# Side-chain replacements in a nanobody against a PIN domain protein

The target is a bacterial PIN domain-containing protein.

Target sequence: MIYPTLTSIPDNADVLLDANIFIYAFAQKSSECLDLLKRCANEEVVGITTLEVVNEATHRLMLAEALDKGFITKGTADQLKKQRAKIPSLTNYWTSVSTIFQMNLLVLESDKQRLYQAHNIRSQYGLLTNDSLIIAAAMEYGIKLLATNDTDDMGTIPMISIYKPSDI

Starting nanobody, numbered sequentially along the chain: QVKLQESGGGLVQPGGSLRLSCASSVPISDFYRMGWYRQAPGKQRELVAGIYAGGKALYADSVKGRFTISRDDAKNTVFLQMNSLTTEDTAVYYCNARDEDTDSETAYWGQGTQVTVSS

Every structure and binding effect described here is a computed prediction, not a measurement.

## Arg33Pro

Replacing Arg33 in the nanobody's CDR1 with proline gives a design that ranks far worse than its parent, the best design so far. Arg33 forms a salt bridge with target Asp14, whereas the variant cannot be placed reliably on the target. Proline removes the charge and restricts the backbone, and either change could be responsible.

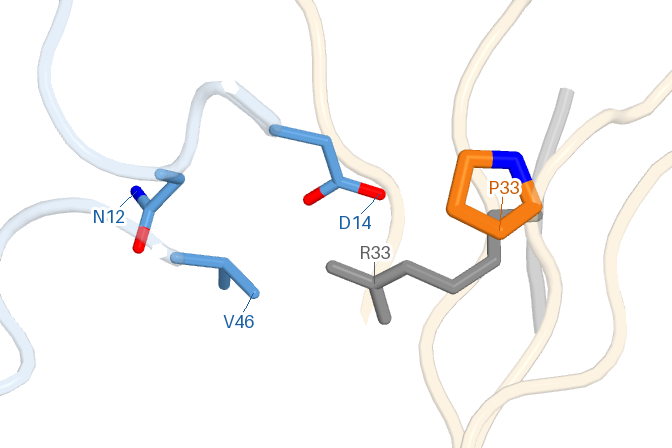
Arg33Pro near target Asn12, Asp14 and Val46, with the old side chain gray, the new one orange and target residues blue. In every panel, a dashed line is a polar contact in that particular model; the text follows the consensus of the predictions, so the two can differ.

## Asp103Thr

With Asp103Thr in CDR3, the design ranks better and becomes the parent. The aspartate has no stable partner, and threonine only grazes target Pro10. Elsewhere, binder Glu105 settles against Pro10 and binder Arg98 loses its salt bridge to target Asp14, so the benefit may come from rearranging the loop.

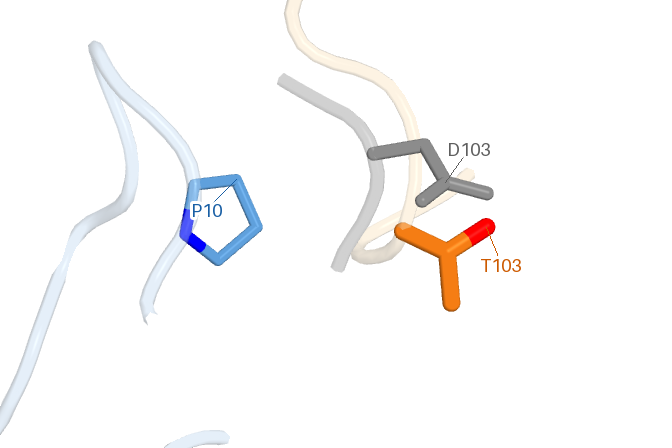
Asp103Thr beside target Pro10.

## Leu58Lys

The CDR2 replacement Leu58Lys ranks far worse and is discarded. Leucine rests against target Ile48, Leu106 and Leu108, a hydrophobic patch formed by strands. With lysine, no dependable binding mode emerges, probably because this surface offers nothing to compensate for burying a charge.

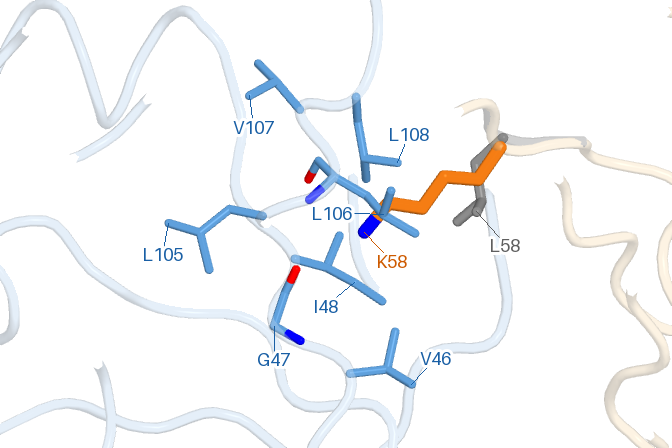
Leu58Lys laid onto the parent's pose, near target Ile48, Leu106 and Leu108.

## Gly54Thr

Gly54Thr, also in CDR2, ranks better and is carried forward. Glycine makes no lasting contact, but threonine lies against target Tyr141 and hydrogen-bonds to its backbone. A small side chain bearing both a methyl and a hydroxyl seems well suited to this helix end.

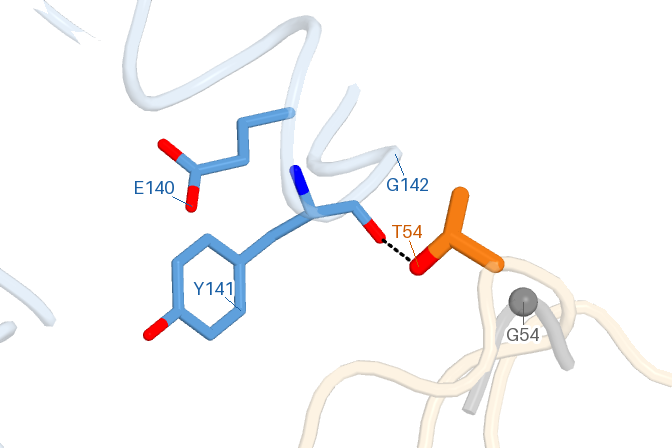
Gly54Thr with target Glu140, Tyr141 and Gly142.

## Lys56Leu

Leucine in place of CDR2 Lys56 ranks far worse than the parent. Lysine lies along target Glu140 and Tyr141 and forms a salt bridge with the glutamate. Leucine offers hydrocarbon but no charge, which may explain why the variant's placement becomes uncertain.

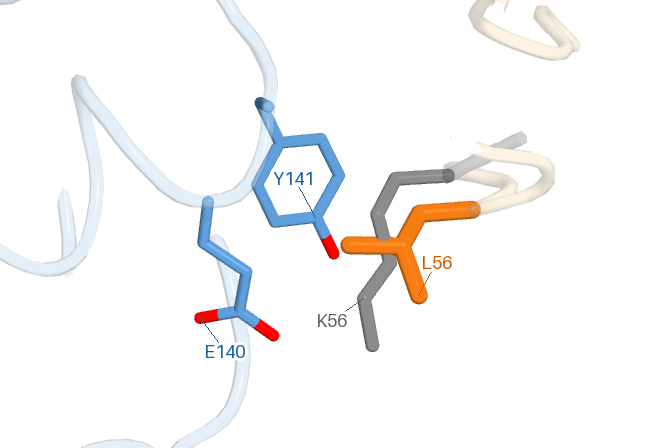
Lys56Leu beside target Glu140 and Tyr141.

## Lys56Trp

The Lys56Trp design also ranks far worse. Lysine's contacts with target Glu140 and Tyr141 give way to a poorly defined complex, suggesting that a large ring cannot substitute for a flexible, charged chain.

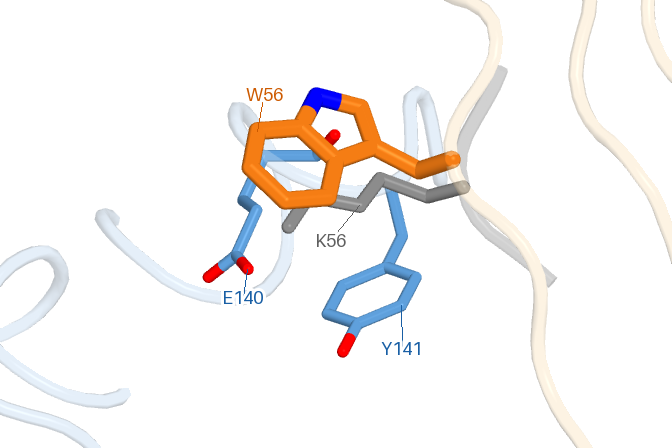
Lys56Trp with target Glu140 and Tyr141.

## Lys56Asp

Reversing the charge with Lys56Asp ranks far worse, and no reliable complex is predicted. Aspartate is probably too short to reproduce lysine's packing, and it would be expected to repel target Glu140.

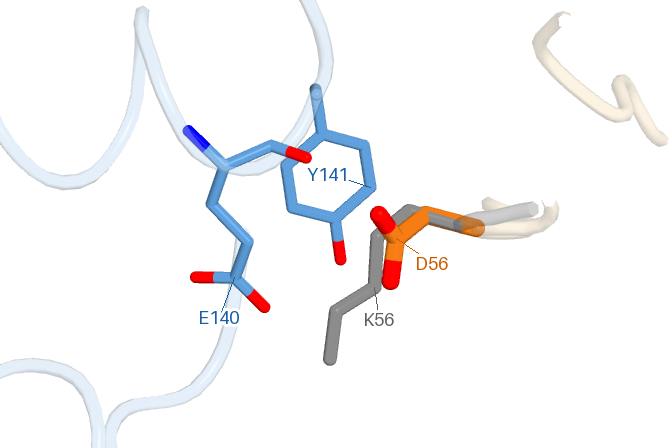
Lys56Asp near target Glu140 and Tyr141.

## Thr102Trp

In CDR3, Thr102Trp ranks worse, so threonine stays. Threonine touches target Lys144 and Leu145, while tryptophan keeps only the Leu145 contact. A larger side chain need not make a larger interface, and here the ring may fit the available space poorly.

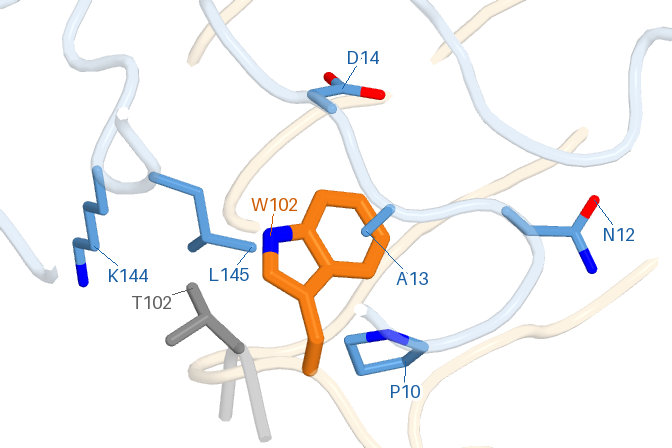
Thr102Trp among target residues including Asn12, Lys144 and Leu145.

## Lys56Tyr

Lys56Tyr ranks far worse than the parent. Tyrosine preserves the packing against target Glu140 and Tyr141 but cannot form the salt bridge, and binder Gln44 and Thr102 lose packing elsewhere. Together with the other replacements of Lys56, this suggests that covering the helix is insufficient without lysine's charge pairing.

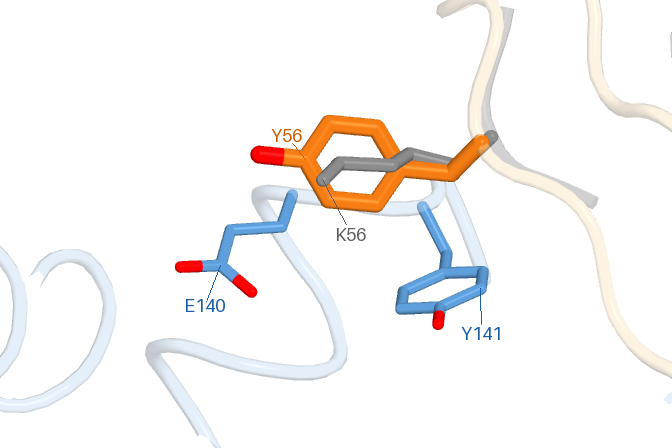
Lys56Tyr alongside target Glu140 and Tyr141.

## Arg33Gln/Lys56Arg/Ala57Asn/Ser104Thr

Spanning all three CDRs, Arg33Gln/Lys56Arg/Ala57Asn/Ser104Thr ranks far worse and is dropped. The variant has no well-defined position on the target. Glutamine removes the charge that pairs with target Asp14, while arginine keeps a positive charge for target Glu140 but changes its shape. The parent's Ala57 and Ser104 only brush the target. Losing Arg33 is a plausible cause, but the effects cannot be separated.

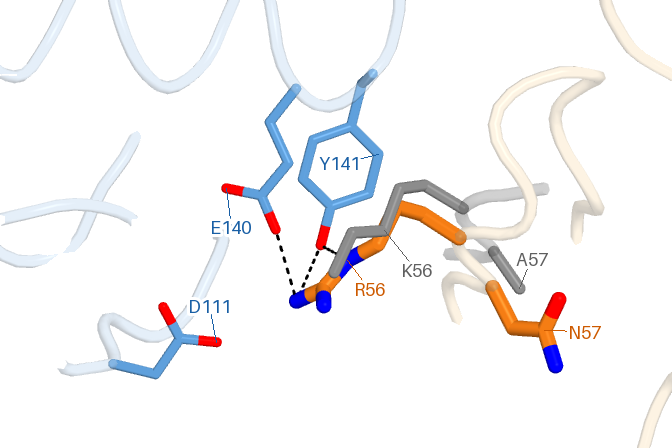
Lys56Arg and Ala57Asn with target Asp111, Glu140 and Tyr141.

## Ala57Thr

The design carrying Ala57Thr in CDR2 ranks worse, leaving the parent unchanged. Both side chains make only glancing contact with target Tyr141. However, neighboring binder Leu58 loses its contacts with target Ile48 and Leu108. That loss may outweigh new polar contacts from binder Tyr32 and Arg98 to target Asp14.

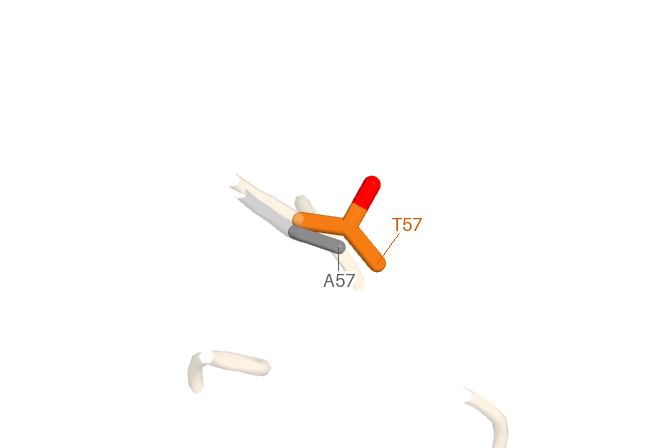
Ala57Thr, with no target residue close enough to be drawn.

## Glu100Gln

Glu100Gln in CDR3 ranks better and gives the new parent. Glutamate forms a salt bridge with target Lys144, whereas the similarly sized, neutral glutamine has no steady partner. Binder Thr102 also loses contact with Lys144. These losses do not explain the improvement, but they show that a modelled salt bridge can be dispensable.

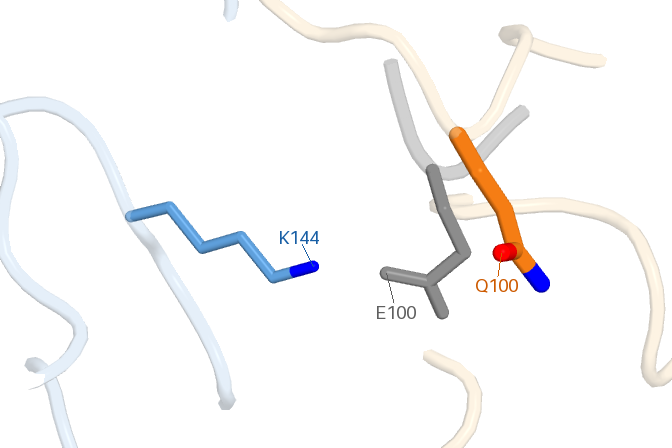
Glu100Gln beside target Lys144.

## Glu105Val

With Glu105Val in CDR3, the design ranks worse and is set aside. Glutamate sits against the like-charged target Asp11, and its backbone hydrogen-bonds to target Asn12. Valine removes the repulsion and rests on target Asn12 and Ala13, but that hydrogen bond disappears. So do those from binder Tyr32 and Gln44 to the target backbone, perhaps costing more than the new contacts return.

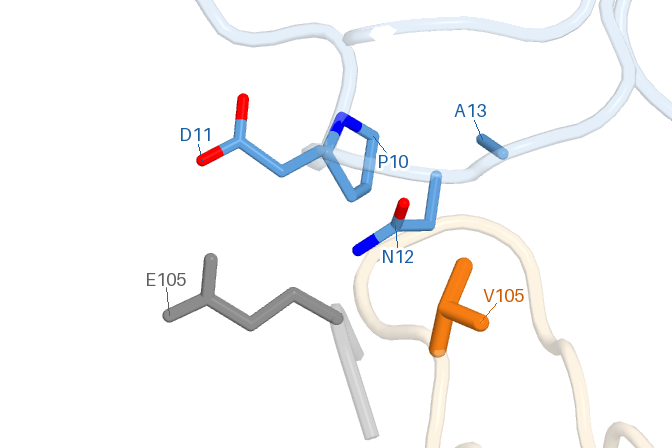
Glu105Val with target Pro10, Asp11, Asn12 and Ala13.

## Lys56Ile/Ala57Tyr/Arg98Leu/Glu105Ser

The combination Lys56Ile/Ala57Tyr/Arg98Leu/Glu105Ser ranks far worse and is not kept. In CDR2, Ile56 retains the packing but lacks the salt bridge to target Glu140, and Tyr57 hardly reaches target Tyr141. In CDR3, Leu98 touches target Asn12 without arginine's hydrogen bond, and Ser105 meets target Ala13. The result fits the earlier sensitivity of Lys56, although any of the replacements may contribute.

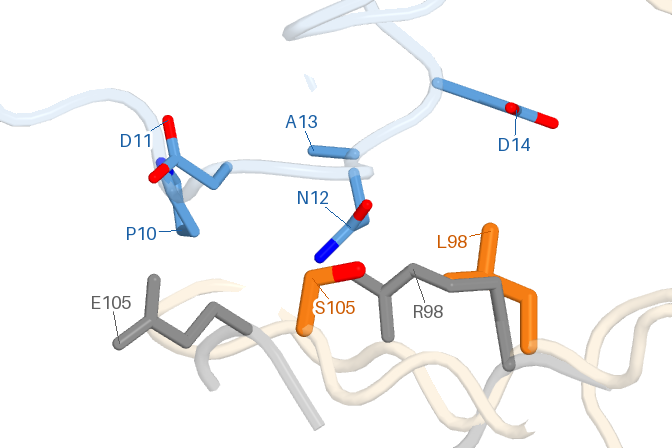
Glu105Ser and Arg98Leu beside target residues Pro10 through Asp14.

## Arg98Lys/Thr102Ser/Glu105Val/Ala107Asp

Made together in CDR3, Arg98Lys/Thr102Ser/Glu105Val/Ala107Asp ranks better, and the whole set passes into the parent. Lys98 preserves the hydrogen bond to the backbone of target Asn12. Ser102 trades threonine's contact with target Leu145 for a hydrogen bond from its own backbone to target Tyr163. Val105 again lies against target Asn12 and Ala13, while Asp107, like the alanine before it, only skims Asn12.

Glu105Val ranks worse alone, so its companions appear to offset its cost or change its effect. No individual replacement can be credited.

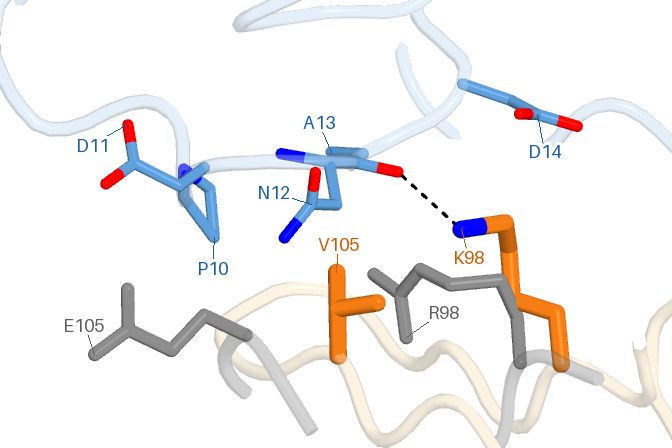
Glu105Val and Arg98Lys beside target residues Pro10 through Asp14.

## Tyr59His

Tyr59His in CDR2 ranks about the same as the parent, which keeps its tyrosine. Either ring makes only marginal contact with target Leu106, consistent with a position at the edge of the interface.

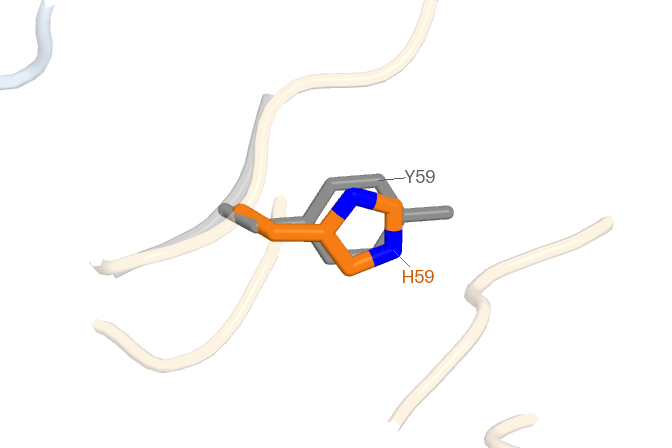
Tyr59His, with no target residue near enough to be shown.

## Ser102Gly

Removing a CDR3 side chain with Ser102Gly ranks worse, and serine is retained. The hydrogen bond to target Tyr163 is lost, leaving a faint contact with target Leu145. Because that bond uses the binder's backbone, the effect is probably indirect: glycine's flexibility may let the loop shift.

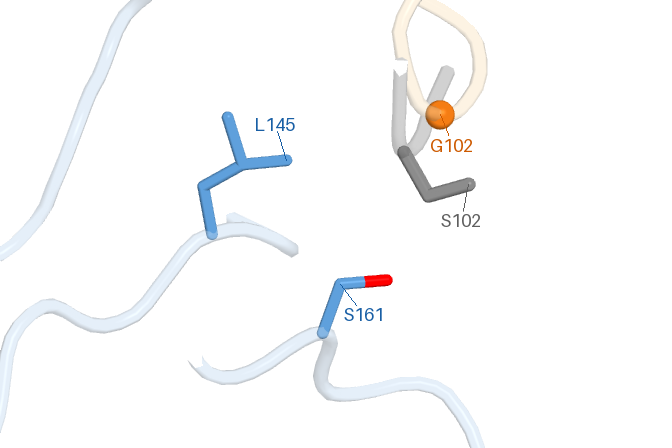
Ser102Gly near target Leu145 and Ser161.

## Gly54Thr/Arg98Lys/Glu100Gln/Thr102Ser/Asp103Thr/Glu105Val/Ala107Asp

These accumulated replacements make up the best design overall. It ranks far better than the starting nanobody, and its interface is predicted with confidence.

Final sequence: QVKLQESGGGLVQPGGSLRLSCASSVPISDFYRMGWYRQAPGKQRELVAGIYATGKALYADSVKGRFTISRDDAKNTVFLQMNSLTTEDTAVYYCNAKDQDSTSVTDYWGQGTQVTVSS

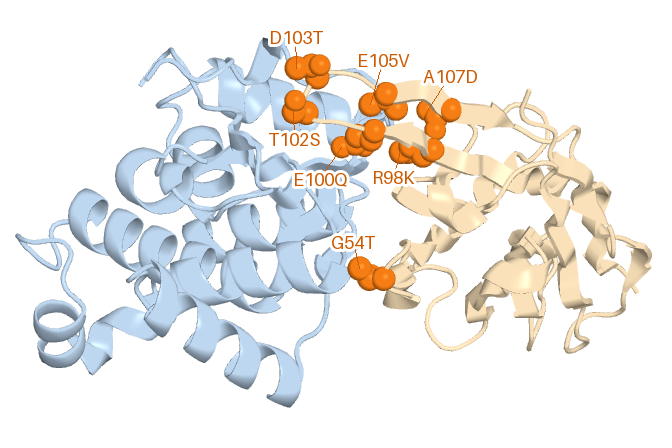
The final complex, with the target pale blue, the binder pale orange and side chains that differ from the start as orange spheres.

## What the target wants from a binder

The predictions favor keeping binder Arg33 opposite target Asp14, binder Lys56 opposite target Glu140, and hydrophobic binder Leu58 against target Leu106 and Leu108. Evidence is fullest for Lys56, where aliphatic, aromatic and acidic replacements all rank far worse. At binder position 54, threonine is favored over glycine and hydrogen-bonds to the backbone of the target helix. Binder Tyr32, Gln44 and Tyr52 also contact the target, but their importance is untested.

In CDR3, the predictions favor neutral Gln100 and Thr103 over the acidic originals, and Lys98, Ser102, Val105 and Asp107 as a set. Position 102 appears to suit a small polar side chain better than tryptophan or glycine. For predicted binding, the changes to avoid are proline at binder position 33, loss of lysine at 56, a positive charge at 58, and nearby replacements that loosen Leu58 from its hydrophobic patch.